How does a binder grip a surface where positive charges sit right beside oily side chains? The charges need partners or water, while the oily groups favor burial. This site on the PH domain of Rhotekin-2 from Xenopus laevis poses both problems at once.

The target sequence is: DEAMMGFLNQQEMVGGLRSYTKFYCVLKGGNLLCYYTPEEINAKVEPALTVPINKETRIRAVGKDSKSRASSFSVINVVSGEAVTKVFSADCKEELQKWMEAFWQHFY

The starting nanobody (VHH) is: QLQLVESGGGLVQAGGSLRLSCTASGSFLDAGWFRQGPGKEREFVAYISDDGDITYYADSVKGRFTISRDNAKNTLYLQMNSLKSEDTAVYYCAALQSSSPPGMVWGKGTRVTVSS

In silico complex, binder last:
């Protein structure tokens, strides 16, 4: 019942450069809910980012993209008929493994 | 469609070892092993990334089981050591196939029975 939560860094391309935004993320209700701080959860602030996580979602460790940080994973969803990929990194390999377990154990 | 076939299951005494293989009809991405024991829901056993660099194990098997892969042979392995009666289950391999988005494919399973 205790959902997986912790800090993740979302990778985005901004002006051709790789940019990272740190979020405190909670896996809840079939979504990865991403907040700027853990305190925003208690303050009932809407998440800055919401990513669907369900049986249609595909979660992969990022192993062949040398441009991504170590300990990265991708979340692939279909939105409006198109595959949309978001990339996150955990702070270390151990945290990545905990996130991968949460995804693979609970949604596959 | 990618097809997965498990082999290597059988009867083994507690404390023994067994090596499972999962042969794929083609290359695959991230993969894992799951198992379903008598009267239980299917549970995660082990995960391995596409290049083999990242592995993870359920707590119940950590230190006893090792997942590995040989991408040249399109084969996934599970080495099971120090087997216990609670490891008795049908073991399934699962893999993401290279499609957009990646599809999840499952084998039919191989039975492992650990006797006391």
């Amino acid at each position: 019942d205790e959902a997986m939560m912790g800090f993740l860094n979302q990778q985005e391309m901004v002006g051709g450069l790789r940019s990272y935004t740190k979020f405190y993320c909670v896996l809840k209700g079939g979504n990865l809910l991403c907040y700027y701080t853990p305190e925003e959860i208690n303050a009932k602030v809407e998440p800055a980012l919401t990513v669907p996580i369900n049986k249609e979602t595909r979660i992969r460790a990022v192993g062949k993209d040398s441009k991504s940080r170590a300990s990265s994973f991708s979340v692939i969803n279909v939105v409006s008929g198109e595959a949309v990929t978001k990339v996150f990194s955990a702070d270390c390999k151990e945290e990545l493994q905990k996130w991968m377990e949460a995804f693979w154990q609970h949604f596959y | 469609q990618l097809q997965l076939v498990e082999s290597g299951g059988g009867l083994v005494q507690a404390g023994g070892s067994l090596r499972l293989s999962c042969t794929a009809s083609g290359s695959f991405l991230d993969a894992g092993w799951f198992r379903q024991g008598p009267g239980k829901e299917r549970e995660f056993v082990a995960y391995i990334s596409d290049d083999g660099d990242i592995t993870y194990y359920a707590d119940s098997v950590k230190g006893r089981f090792t997942i590995s892969r040989d991408n040249a042979k399109n084969t996934l392995y599970l080495q099971m050591n120090s087997l216990k009666s609670e490891d008795t289950a049908v073991y399934y391999c699962a893999a993401l196939q290279s499609s957009s988005p990646p599809g999840m494919v499952w084998g039919k399973g191989t039975r492992v029975t650990v006797s006391s």

Numbering runs sequentially along each chain, not by an antibody scheme. All structures and effects on binding here are computed, and none has been tested in the laboratory.

What does D53E do to a binder aspartate that has no steady contact with the target? It is expected to make little difference. The longer glutamate finds no lasting partner either, and the start remains the running best.

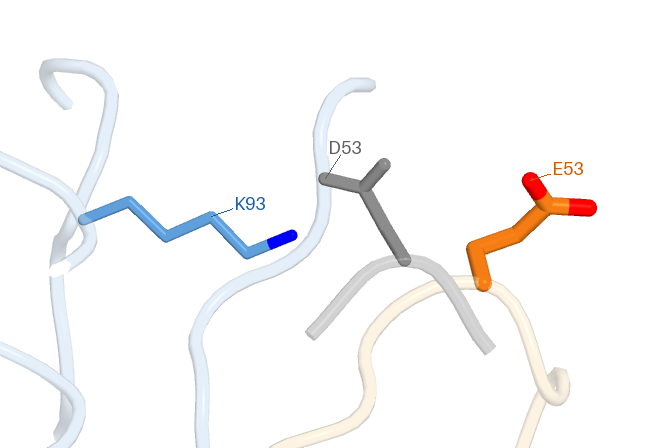
D53E near target K93, with the old side chain gray, the new one orange and target residues blue. These views use one predicted model apiece and draw its polar contacts as dashes; a bond that most other predictions lack is treated as absent in the text.

What about D50E, where the aspartate forms a salt bridge with target R60? Predicted binding holds level, and D50 stays. Glutamate makes the same bridge, which suggests that either length can deliver the charge.

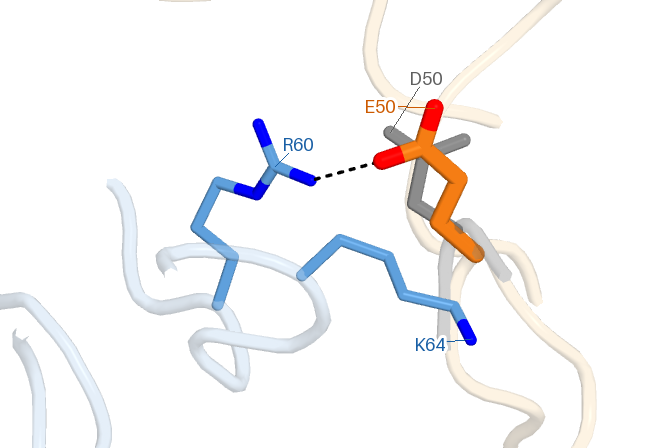
D50E with target R60 and K64.

Does S98A matter, at a serine with no steady hold on the target? No real change is expected, so serine stays. Alanine is just as unengaged, and the missing hydroxyl has no target partner to lose.

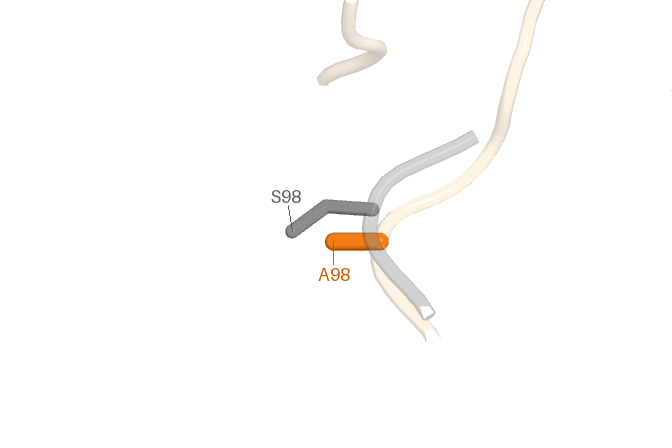
S98A, with no target residue close enough to draw.

How do I54D and L96E fare, when the isoleucine rests on target A61 and the leucine on target R60? The pair is expected to hurt badly and is dropped. No reliable bound arrangement emerges, so there are no contacts to read. Burying charges in place of hydrocarbon may be costly, but either substitution could be responsible.

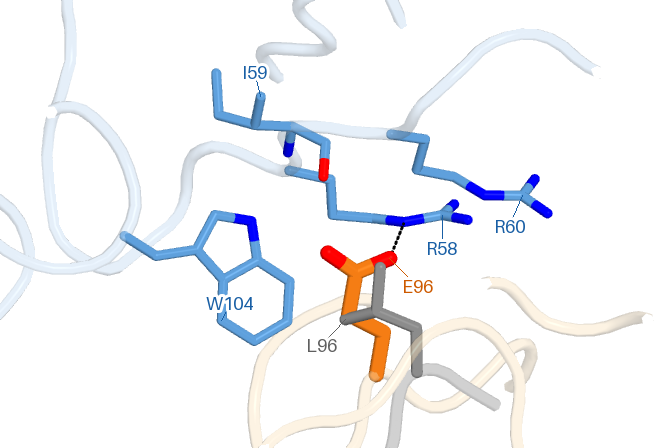
L96E with target R58, I59, R60 and W104.

What follows from P102G, when the proline lies against target R58 and I76 and hydrogen-bonds to R58 through its backbone? This substitution is expected to help, and it joins the running best. Glycine gives up the packing but keeps the bond, and its flexibility may let the loop settle with less strain.

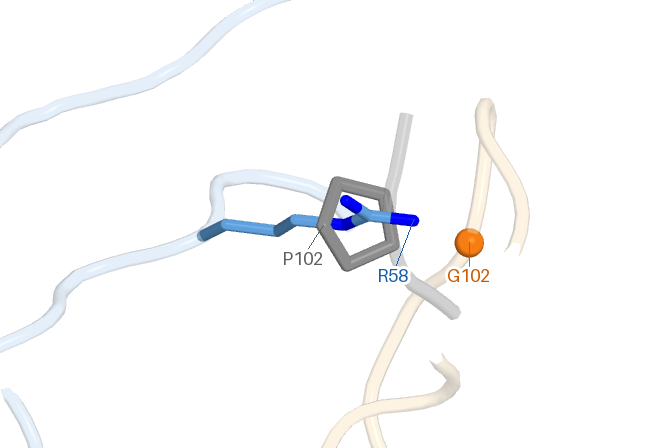
P102G beside target R58, with the old binder laid onto the new pose.

Binder L96 now touches target R60 and W104, while S100 grazes target R58. What do L96Q and S100Y bring? They are expected to hurt, and neither is kept. Glutamine meets target R58 and W104 and bonds to the I59 backbone, while tyrosine reaches target V78. Elsewhere, binder D30 loses its bond to the target A61 backbone, and binder P101 leaves V78. A polar amide may suit the tryptophan less than leucine does, though this round cannot separate the two substitutions.

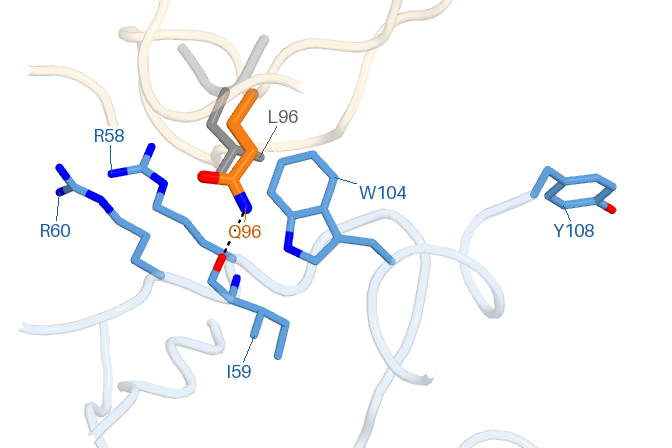
L96Q among target R58, I59, R60, W104 and Y108.

How does L29Y affect a position where leucine leans on target R60? The modeled effect is to hurt binding, so leucine stays. Tyrosine only brushes R60, and despite new binder contacts with target R58, the bond from D30 to target A61 disappears. The ring probably fits less well than a compact side chain.

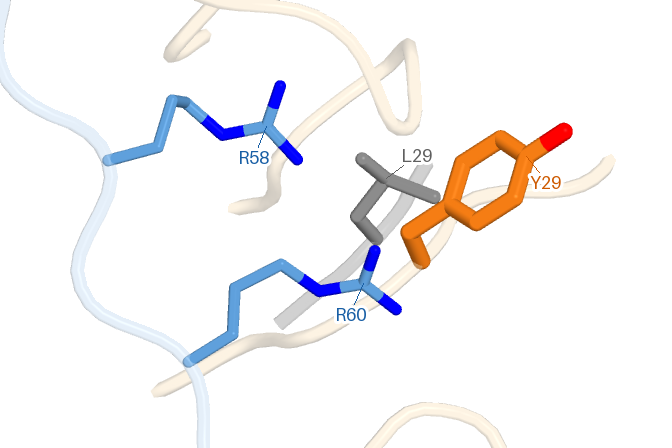
L29Y with target R58 and R60.

What happens with L96F and G103V, given leucine's contacts with target R60 and W104 and glycine's faint ones with target K55 and E56? Binding is expected to stay much the same, and the running best stands. Phenylalanine lies against target R58, W104 and Y108, while valine holds nothing steadily. Binder L29 and D30 shift contacts from R60 to R58, so gains and losses may cancel.

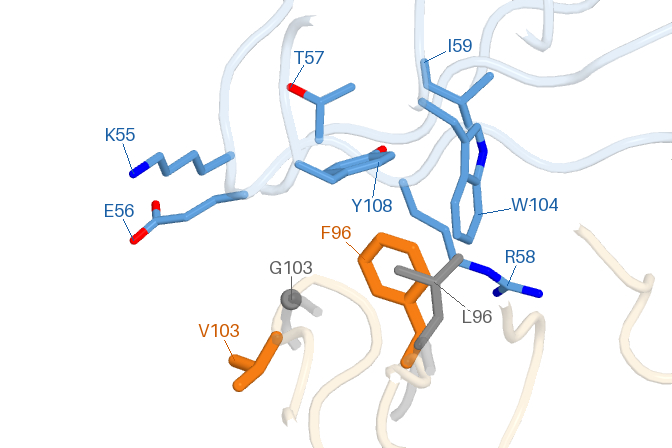
L96F and G103V with target K55, E56, R58, W104 and Y108.

Binder L29 rests on target R60, and M104 on target W104 and Y108. Where do L29E and M104P lead? The predicted result is a draw, and neither is adopted. Glutamate forms salt bridges with target R58 and R60, while proline keeps only Y108. The new bridges may be offset by lost hydrogen bonds, including one from binder Y47 to target A61.

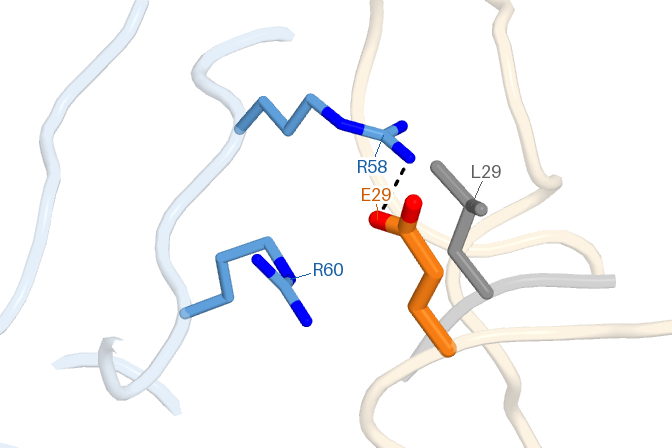
L29E with target R58 and R60.

And L29I with S100Y, replacing the leucine on target R60 and the serine that skims target R58? Together they are expected to help, and both are carried forward. Isoleucine touches both arginines, while tyrosine hydrogen-bonds to R58 and lies against it and target I76, V78 and A83. Wider coverage is a plausible reason, though neither substitution can claim the credit alone.

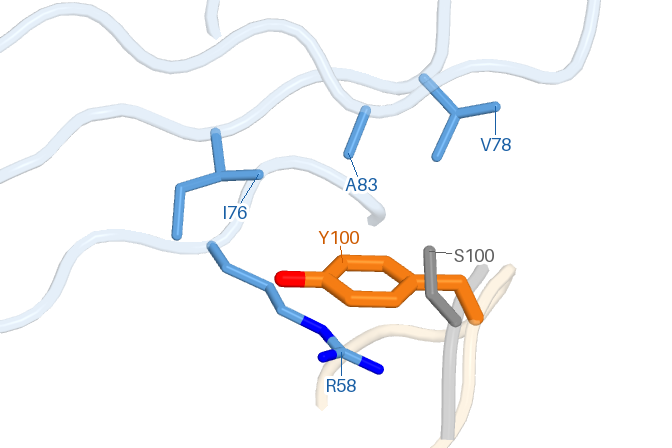
S100Y with target R58, I76, V78 and A83.

What comes of D51S and M104P, when the aspartate has no steady partner and the methionine touches target W104 and Y108? This pair is expected to help and enters the running best. Serine stays unengaged, proline retains Y108, and binder G103 gains a backbone-to-backbone bond with target E56, although D50 loses its bridge to target R60. Proline may steady the loop, but its earlier pairing is neutral, so the accompanying changes may matter too.

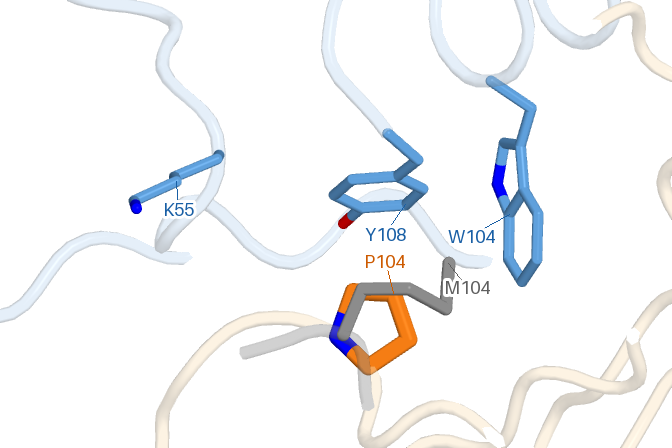
M104P with target K55, W104 and Y108.

Binder S98 has no steady contact, and the G102 backbone bonds to target R58. How do S98Q and G102Y turn out? They are expected to hurt and are set aside. Both backbones bond to R58, and tyrosine covers target R58, I76, V78 and A83. These added contacts do not explain the decline, though the loop may need glycine's freedom.

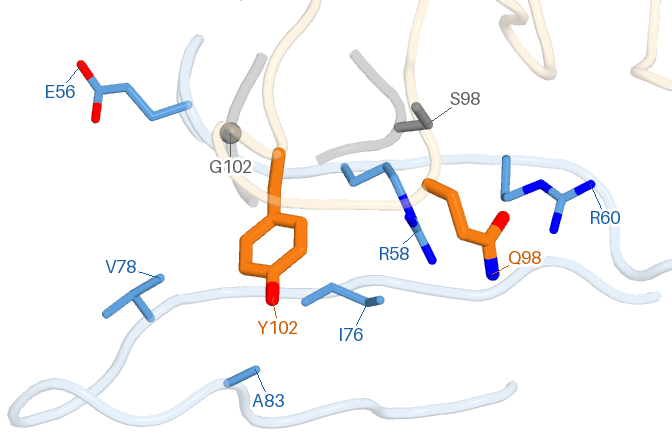
S98Q and G102Y with target R58, I76, V78 and A83.

What of Y56T and G103D, where tyrosine lies along the target's helix at L96, Q97 and M100 and glycine bonds to target E56? Modeling suggests that they hurt, so both are left behind. Threonine touches target Q97 and E101, while aspartate merely grazes target K55 and E56. Reduced hydrophobic cover and the lost bonds to E56 could each contribute.

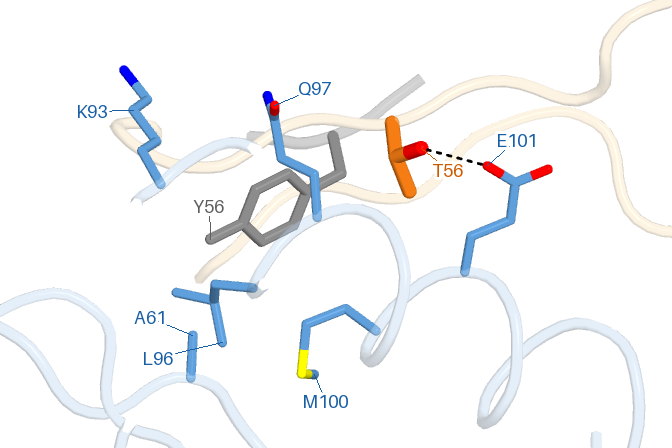
Y56T with target L96, Q97, M100 and E101.

Does D30E alter anything, given that the aspartate forms a salt bridge with target R60 and touches target W104? It is expected to hurt, and D30 stays. Glutamate makes the same contacts, so they offer no explanation. Perhaps its extra carbon is awkward to accommodate.

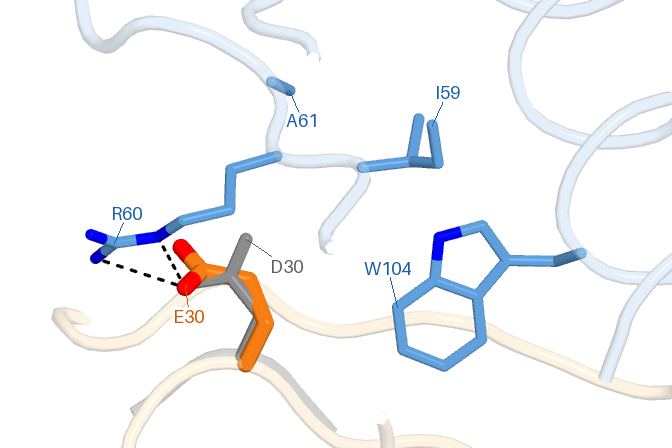
D30E with target I59, R60, A61 and W104.

Binder Y56 sits on target L96, Q97 and M100, and P104 on target Y108. What is the effect of Y56F and P104E? The combination is expected to hurt and is not kept. Phenylalanine preserves the helix contacts and adds target K93, while glutamate keeps Y108 and bridges to target K55. However, binder G103 loses its backbone-to-backbone bond with target E56. A changed loop shape or the missing tyrosine hydroxyl could be the cost.

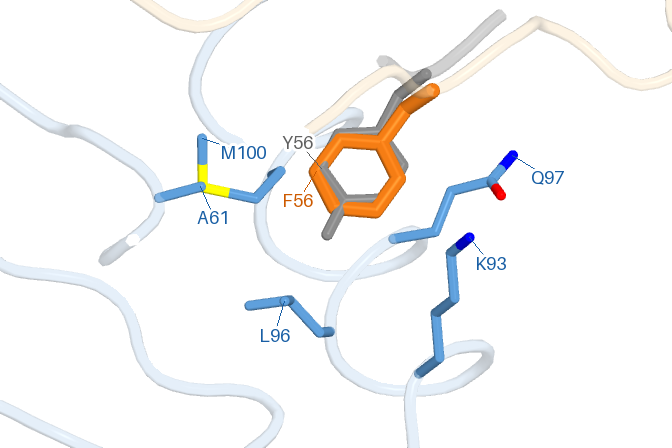
Y56F with target K93, L96, Q97 and M100.

How about Q97D and P101Y, when the binder's glutamine bonds to target R58 through its backbone and the proline touches target V78? Little change is expected, and the running best holds. Aspartate keeps the backbone bond, which needs no particular side chain. Tyrosine spreads over target I76, V78 and A83 with no evident net benefit.

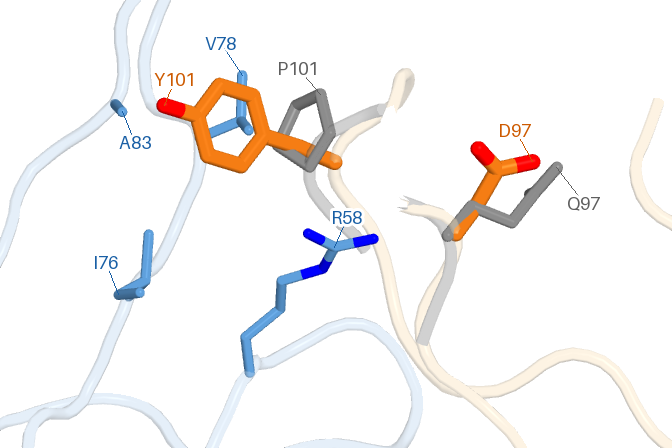
Q97D and P101Y with target R58, I76, V78 and A83.

Binder Y47 bonds to the target A61 backbone and nestles against A61, M100 and W104, while binder Y100 now holds target R58 only through its backbone. What do Y47Q and Y100E do? They are expected to hurt severely and are discarded. Glutamate preserves the backbone bond, but glutamine retains only W104. That points toward position 47, without isolating it.

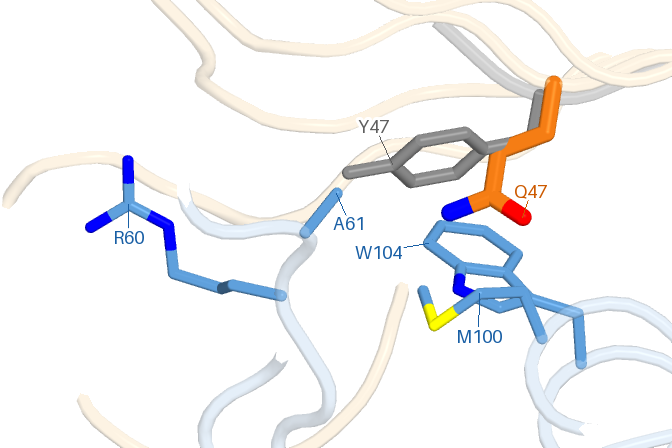
Y47Q with target R60, A61, M100 and W104.

What results from I29V and D30N, when both original residues touch target R60, and the aspartate also bridges to its charge and meets target W104? Predicted binding is hurt greatly, so neither stays. Valine still touches R60, and asparagine hydrogen-bonds to R60 and the target A61 backbone but loses the salt bridge and W104. The missing charge is a likely cause, although the smaller valine may contribute.

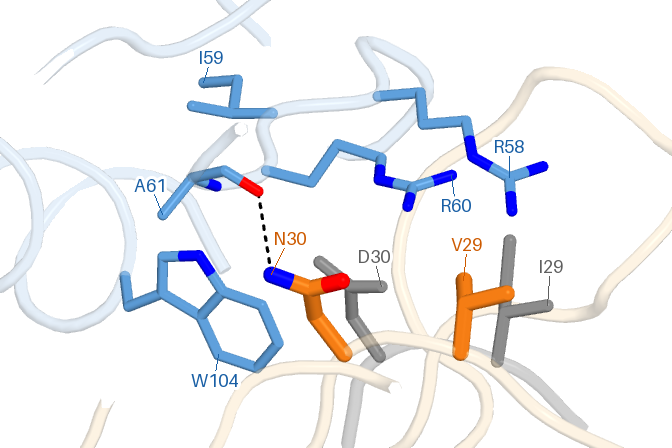
I29V and D30N with target R58, R60, A61 and W104.

Where do Y47M and Y100Q leave things, with the first tyrosine on target A61, M100 and W104 and the second bonded to target R58? They are expected to hurt by a wide margin, and both tyrosines remain. Glutamine keeps the backbone bond, and methionine keeps M100 and W104 but loses A61. Oiliness alone may not replace the ring and hydroxyl of Y47, though position 100 changes too.

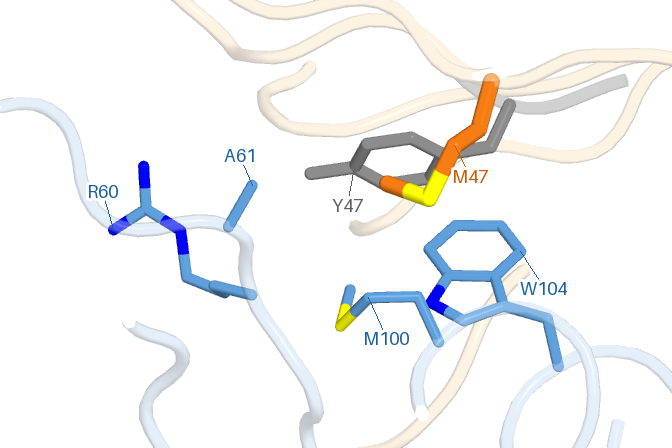
Y47M with target R60, A61, M100 and W104.

The overall best carries L29I, D51S, S100Y, P102G and M104P, and is predicted to bind far better than the start, with a confidently modeled interface.

Its sequence is: QLQLVESGGGLVQAGGSLRLSCTASGSFIDAGWFRQGPGKEREFVAYISDSGDITYYADSVKGRFTISRDNAKNTLYLQMNSLKSEDTAVYYCAALQSSYPGGPVWGKGTRVTVSS

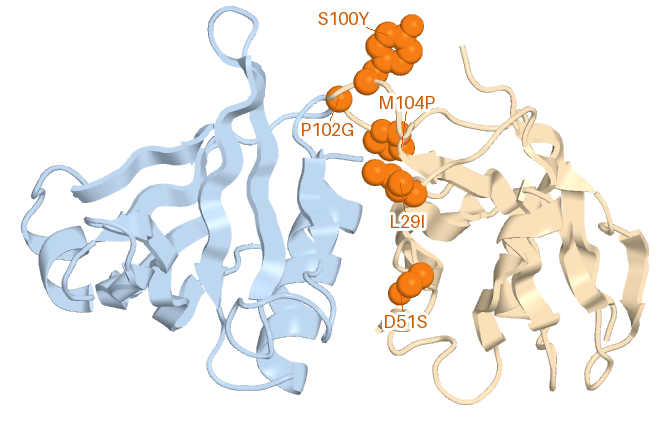
The final complex, with the target pale blue, the binder pale orange and side chains that differ from the start as orange spheres.

So what does this target want? At target R60, the predictions favor a short acid at binder position 30, flanked by compact hydrophobic I29 and L96. Across target M100, W104 and Y108, they favor aromatic cover from binder Y47 and Y56, with Y47 also bonding to the target A61 backbone. Binder F34, F44 and W106 share that surface, though none is varied.

Along target E56 and R58, the predictions favor a binder loop that bonds through its backbone, with Y100, G102, G103 and P104. Of these, only G102 is supported by a single substitution. They disfavor lengthening D30 or putting tyrosine at 29 and, on the evidence of paired substitutions, neutralizing D30, replacing Y47, shrinking Y56, enlarging G102 or placing acids at both 54 and 96. Extra contacts alone do not ensure better predicted binding.